Designing a nanobody against archaeal ribosomal protein uL29

The starting design is a 126-residue nanobody (VHH) that meets archaeal large ribosomal subunit protein uL29 mainly through CDR1, helped by CDR2 and the framework.

Target sequence: MAALKTADIRNMSVEERNQKLKELRDELMHERGVSAMGGAPSSPGAIRALRLNIARILTVQKEEEEI

Starting nanobody: DVQLVESGGGLVQAGGSLRVSCAASGRTARLHAMGWFRQAPGKEREFVAAIDLWSSTTYYADSVKGRFTISRDSAKNTVYLQMNSLKPEDTAVYYCAAGKSDPEEFLSNPDAVDYWGQGTQVTVSS

In silico complex, binder last:
Amino acid sequence: MAALKTADIRNMSVEERNQKLKELRDELMHERGVSAMGGAPSSPGAIRALRLNIARILTVQKEEEEI
Amino acid sequence: DVQLVESGGGLVQAGGSLRVSCAASGRTARLHAMGWFRQAPGKEREFVAAIDLWSSTTYYADSVKGRFTISRDSAKNTVYLQMNSLKPEDTAVYYCAAGKSDPEEFLSNPDAVDYWGQGTQVTVSS
């Protein structure tokens, strides 16, 4: 999974950041659920990549005082 | 995995307008690009428009530039193609496309598309 650019995240609206965050969290739940049942991940490092992008969005949300 | 459902196609008179939409569902977090291709009878599928889902940057084929506008709902994984000043030459099946690659790759490489919709017919009568 490609890294979200901080500039793109900063240009998002509050609603867009929340929507992207929801999508990433849902995908993370999916990846963790598959792993817990012994399935293969979508790609090597998928969980780490998802967690990094979630962290990038949360960092911008904190900077913008949305959370 | 990802499902794409098009709607809004139909019959319209030349010079008219039509809006088609595409809703993406399923595992959409990895999508970077959504867009539209079209295929007229006896012709190859051709690029129409694409949007970067992260930056909202838009891309258009020269044949539709100034007449068609791609946009998206910021709170949903839905993209729209507003088609104005329609010509009989725009008659085609319009396919929603989505992918994990940059939308620029759609312009030159249909193999960059990871997911296709079933298509919606747009017919422009004179």

Numbering runs sequentially along each chain, without an antibody scheme. In CDR1, R27 forms salt bridges with target E27 and E31, rests against target H30 and hydrogen-bonds to target S42, while A29 touches target E23, L24 and E27. W54 in CDR2 lies against target A2 and L4. In the framework, S74 meets target E16 and N77 hydrogen-bonds to target E23.

All structures here are modeled, so every effect on binding is a prediction rather than a measurement. Each round makes substitutions in the template, the best nanobody so far.

1. What follows from R to M at position 30, H to I at 32 and D to N at 52? R30 grazes target M1 and S42; the other two have no steady contact. The calculation favors the set, which becomes the template. M30 packs against target M1, E27 and L50, I32 against target M1, A2 and L4, and N52 hydrogen-bonds to target D8. The pose shifts, bringing W54 to target M12 and K20 and breaking the S74 and N77 contacts. Added nonpolar packing and one less acid near target D8 may both help, but their shares are unknown.

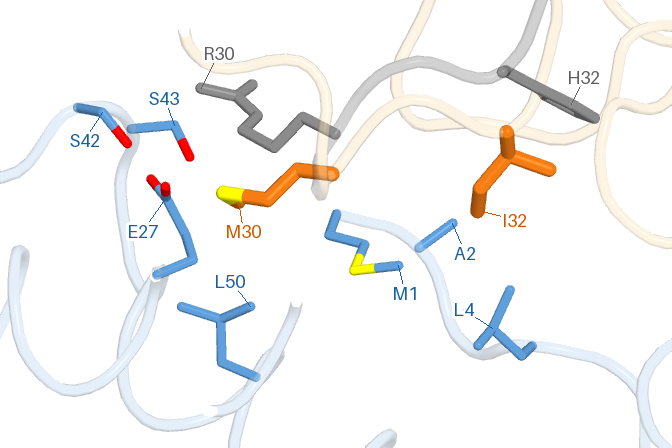
R to M at 30 and H to I at 32 near target M1, L4 and L50, with old side chains gray, new ones orange and target residues blue. In every panel, a dashed line is a polar contact in that particular model; only those that persist from model to model count as bonds in the text.

2. How do N to L at position 52, K to Y at 100 and S to K at 101 fare? N52 bonds to target D8. In CDR3, K100 touches target M1 and shares a backbone hydrogen bond with target A2, which S101 brushes. The trio is strongly disfavored, with no reliable pose. Leucine cannot keep the bond to target D8, though any of the substitutions could be responsible.

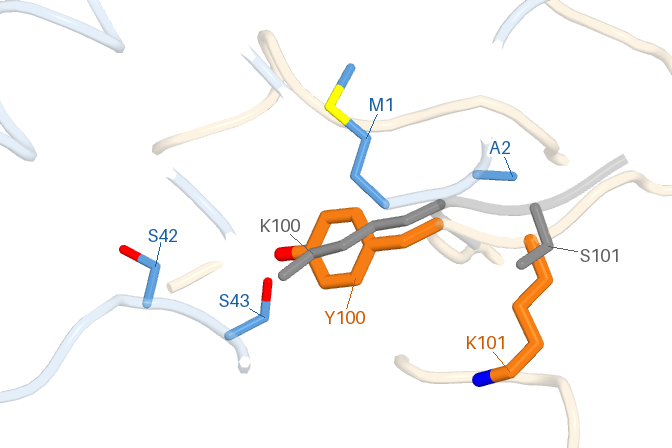
K to Y at 100 and S to K at 101 near target M1 and A2.

3. Can R to M at position 27 serve? The arginine pairs with target E27 and both packs against and hydrogen-bonds to target H30. The calculation strongly disfavors methionine and finds no convincing placement. Length without charge or hydrogen-bond donors is apparently insufficient here.

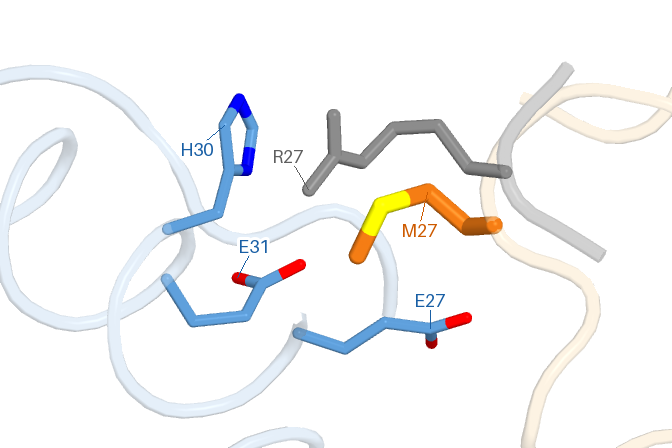
R to M at 27 beside target E27, H30 and E31.

4. What about S to H at position 55, K to I at 100 and D to E at 102? S55 hydrogen-bonds to target D8, K100 meets target M1 and A2, and D102 pairs with target K5 while lying near the like-charged target D8. This combination is heavily disfavored and yields no dependable pose, so its parts cannot be judged separately.

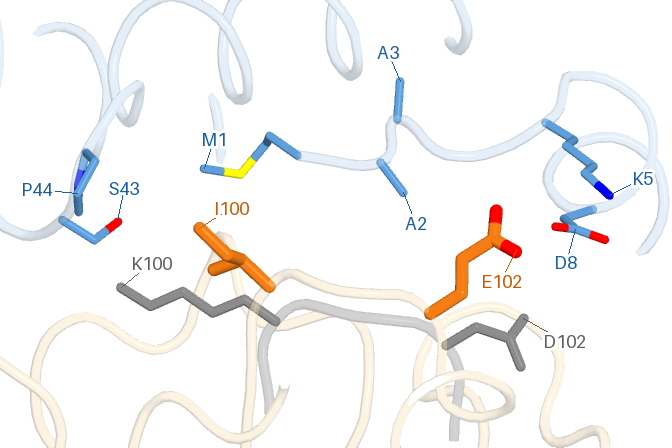
K to I at 100 and D to E at 102 near target M1, K5 and D8.

5. What does S to I at position 55 do alone? Serine sits against target D8 and hydrogen-bonds to it. Isoleucine is strongly disfavored, leaving the pose uncertain. A bulkier, nonpolar group probably crowds the carboxylate while offering it no bond.

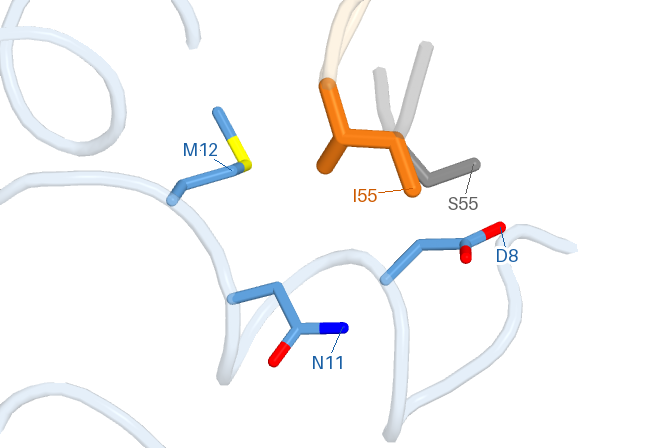
S to I at 55 near target D8, N11 and M12.

6. What comes of M to R at position 30, I to H at 32 and D to E at 102? M30 and I32 pack around target M1, and D102 pairs with target K5. The calculation disfavors the set. R30 keeps the packing and adds bonds to target E27 and S42, and E102 retains the salt bridge. However, H32 touches only target A2, N52 and S55 lose their bonds to target D8, and K100 leaves target M1. These losses seem to outweigh the gains.

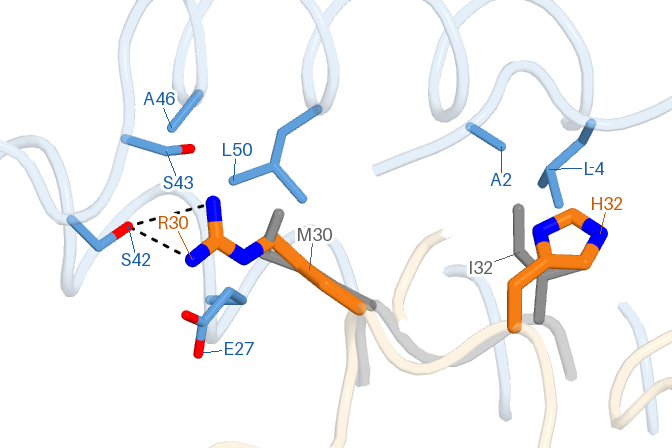
M to R at 30 and I to H at 32 near target A2, L4 and E27.

7. How does D to N at position 102 compare? Aspartate is attracted to target K5 but sits close to acidic target D8. Asparagine is favored and joins the template. It trades the salt bridge for a hydrogen bond to the backbone of target A3, plausibly relieving repulsion while keeping a polar attachment.

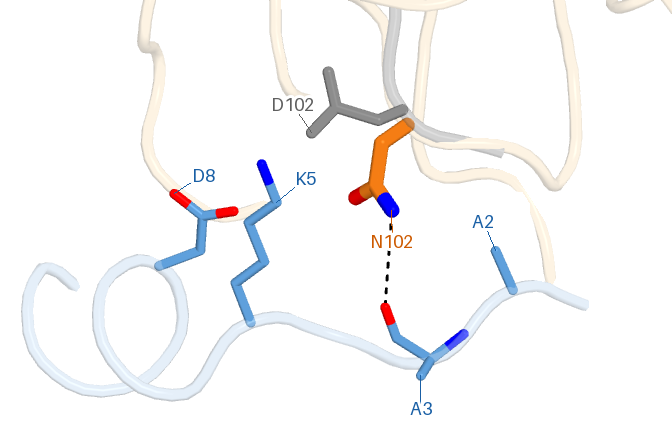
D to N at 102 near target A3, K5 and D8.

8. What happens with A to R at position 29, N to K at 52 and L to W at 53? A29 rests against target E23 and E27, N52 bonds to target D8, and L53 grazes target K20. The calculation strongly disfavors them together, and no credible pose emerges. Every side chain grows, so crowding may override any attraction to the target's acids.

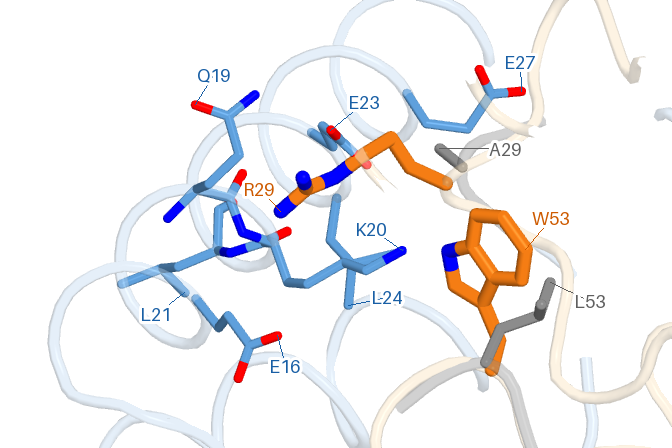
A to R at 29 and L to W at 53, overlaid on the template's pose near target K20, E23 and E27.

9. Where does W to F at position 54 lead? Tryptophan lies among target M1, L4, M12, K20, L24 and I57. Phenylalanine is favored by a wide margin and is carried forward. It keeps target M1, L4, M12 and K20 but no longer reaches target L24 or I57. The contacts alone do not explain the gain; the smaller ring may fit this largely nonpolar patch more easily.

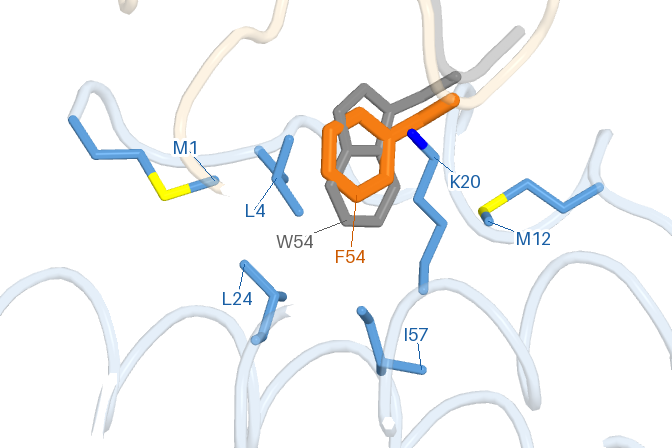
W to F at 54 among target M1, L4, M12, K20, L24 and I57.

10. And F to I at position 54? The ring packs against target M1, L4, M12 and K20. Isoleucine is disfavored. It touches only target L4 and D8, while I32 loses target A2 and L4, and N52 loses its bond to target D8. A short, branched chain probably fills the patch less well than a flat ring.

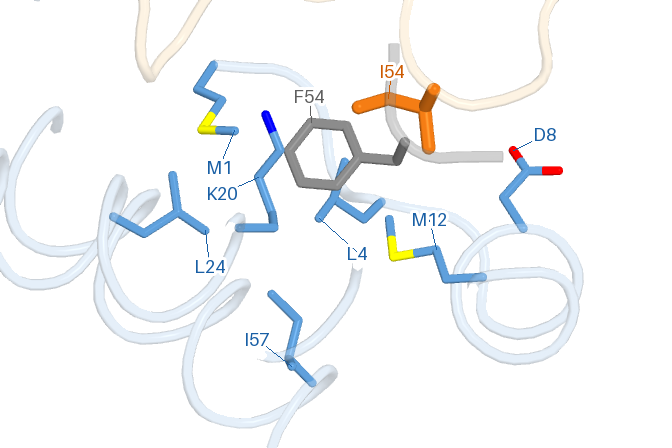
F to I at 54 near target M1, L4, D8 and M12.

11. How do I to V at position 32, S to K at 55 and T to S at 57 perform? I32 packs against target M1, A2 and L4, S55 bonds to target D8, and T57 skims target D8 and N11. They are strongly disfavored, without a trustworthy pose. Given round 5, replacing the small serine is a suspect, though it is not isolated here.

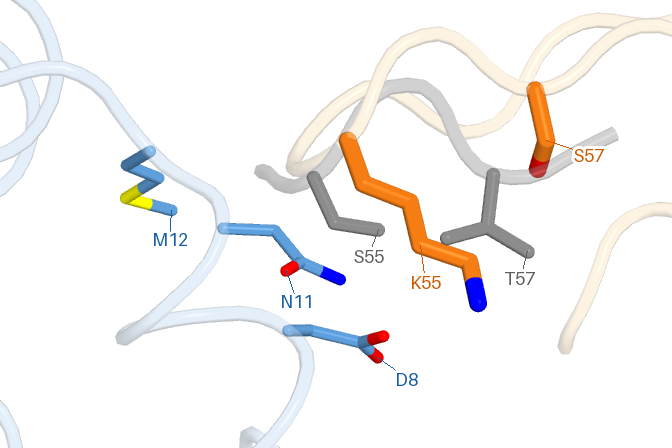
S to K at 55 and T to S at 57 near target D8 and N11.

12. What is the effect of N to P at position 102? Asparagine bonds to the backbone of target A3. The calculation disfavors proline, which only brushes target A2, and S55 loses its bond to target D8. Neutrality alone seems insufficient: proline donates no hydrogen bond and also constrains the loop.

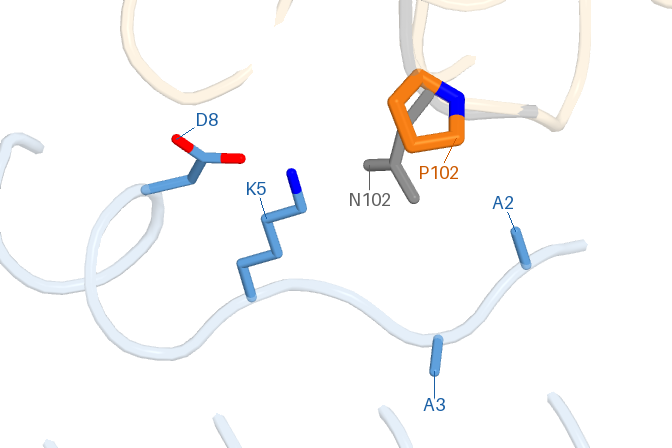
N to P at 102 near target A2 and A3.

13. Does I to Y at position 32 suit the site? Isoleucine nestles against target M1, A2 and L4. Tyrosine is strongly disfavored. It keeps target L4 and bonds to target D8 and the backbone of target K5, but leaves target M1 and A2. S55 now touches target N11, and both S55 and N102 lose their hydrogen bonds. The large polar ring appears to make its bonds at its neighbors' expense.

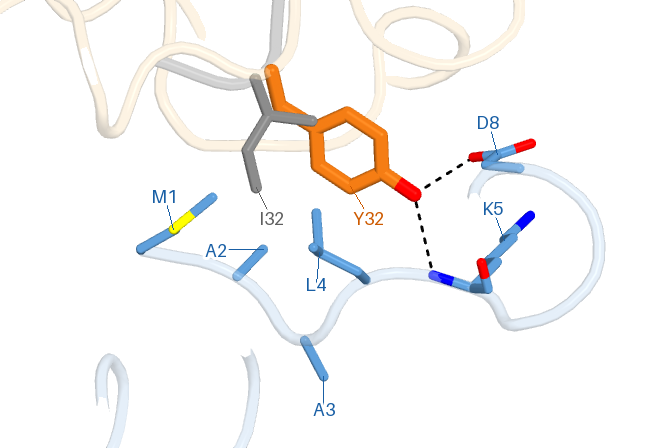
I to Y at 32 near target M1, L4, K5 and D8.

14. What results from K to V at position 100? Lysine's steady contact is now a backbone hydrogen bond with target A2. The calculation strongly disfavors valine and gives no reliable pose. The contacts leave this unexplained, since valine has the same backbone groups. Branching near the backbone, or lost length or charge, may matter.

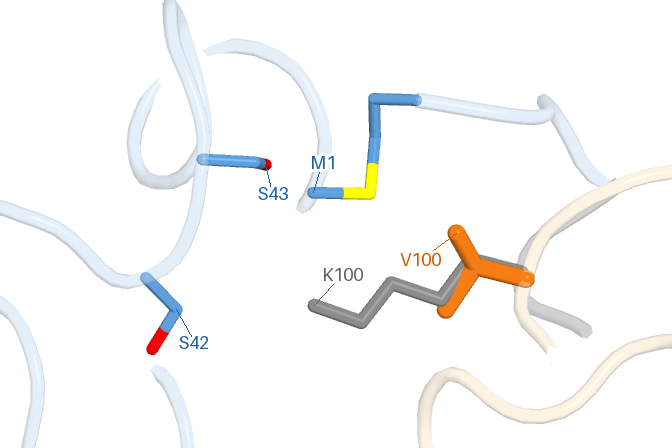
K to V at 100 near target M1, S42 and S43.

15. What about S to V at position 101? Serine makes only glancing contact with target A2. Valine is neither favored nor disfavored, so the template stays. It touches that residue just as lightly, suggesting that this side chain contributes little.

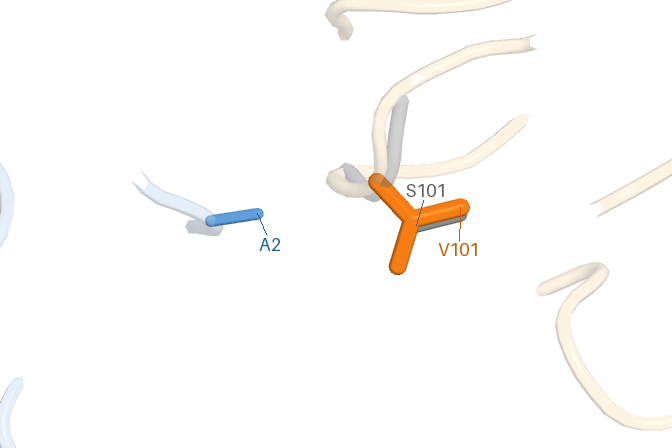
S to V at 101 beside target A2.

16. How do R to Q at position 27, M to Y at 30 and S to Y at 55 combine? R27 holds target E27 and H30, M30 packs against target M1, E27 and L50, and S55 bonds to target D8. The set is heavily disfavored, with no convincing placement. Losing arginine's charge and serine's small size echoes rounds 3 and 5, but the tyrosine at 30 cannot be judged separately.

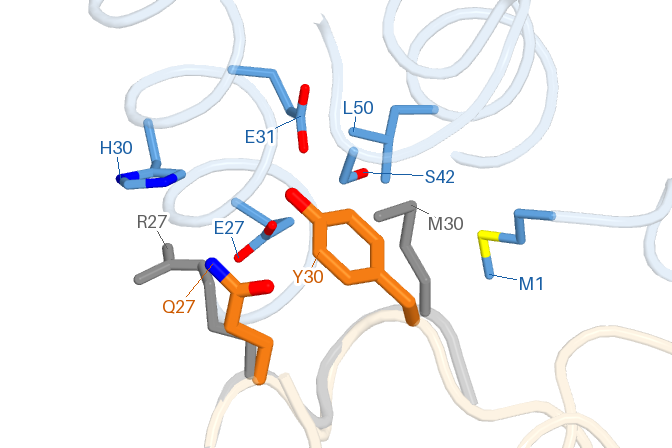
R to Q at 27 and M to Y at 30, overlaid on the template's pose near target E27, H30 and L50.

17. What does E to W at position 104 bring? This CDR3 glutamate forms a salt bridge with target K5. The calculation strongly disfavors tryptophan. The nanobody adopts a different pose, with W104 against target D26, E27 and H30. The lost charge pair may have helped hold the earlier orientation.

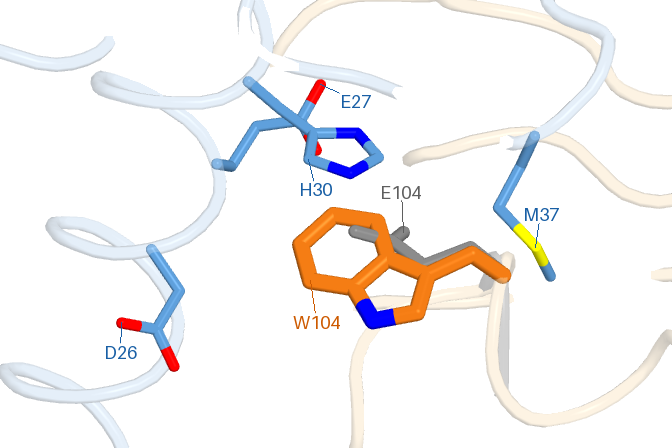
E to W at 104, with the template overlaid on the variant's pose near target D26, E27 and H30.

The best design comes from round 9 and carries M30, I32, N52, F54 and N102. The calculation favors it greatly over the start and models its interface with confidence.

Final nanobody: DVQLVESGGGLVQAGGSLRVSCAASGRTAMLIAMGWFRQAPGKEREFVAAINLFSSTTYYADSVKGRFTISRDSAKNTVYLQMNSLKPEDTAVYYCAAGKSNPEEFLSNPDAVDYWGQGTQVTVSS

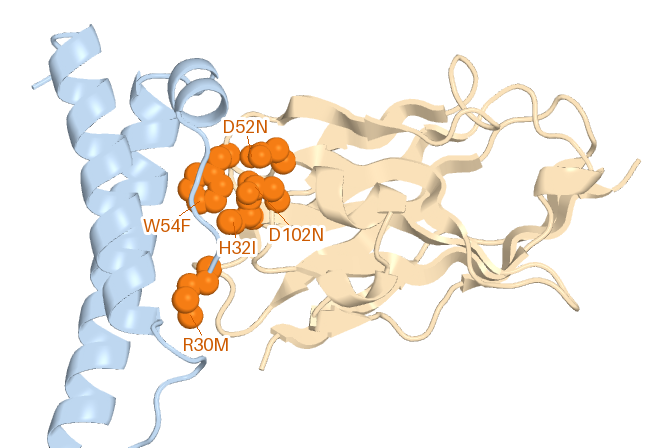
The final complex, with the target pale blue, the nanobody pale orange and side chains that differ from the start as orange spheres.

The predictions favor a nonpolar core around target M1 and L4: methionine at nanobody position 30, isoleucine at 32 and phenylalanine at 54, although methionine's benefit is never isolated. Beside it, they favor small, neutral hydrogen-bonding residues, with N52 and S55 facing target D8 and N102 reaching the backbone of target A3.

Charge pairs frame this core in the model: R27 with target E27, E104 with target K5, and the untested framework R72 with target E16. A29 rests against target E23 and E27, and K100 is worth keeping for its backbone link to target A2, while position 101 tolerates valine.

The predictions argue against removing the charges at 27 or 104, adding bulk at 32 or 55, placing tryptophan or isoleucine at 54, valine at 100, or aspartate or proline at 102. Extra contacts are not favored when they disturb those already holding the pose.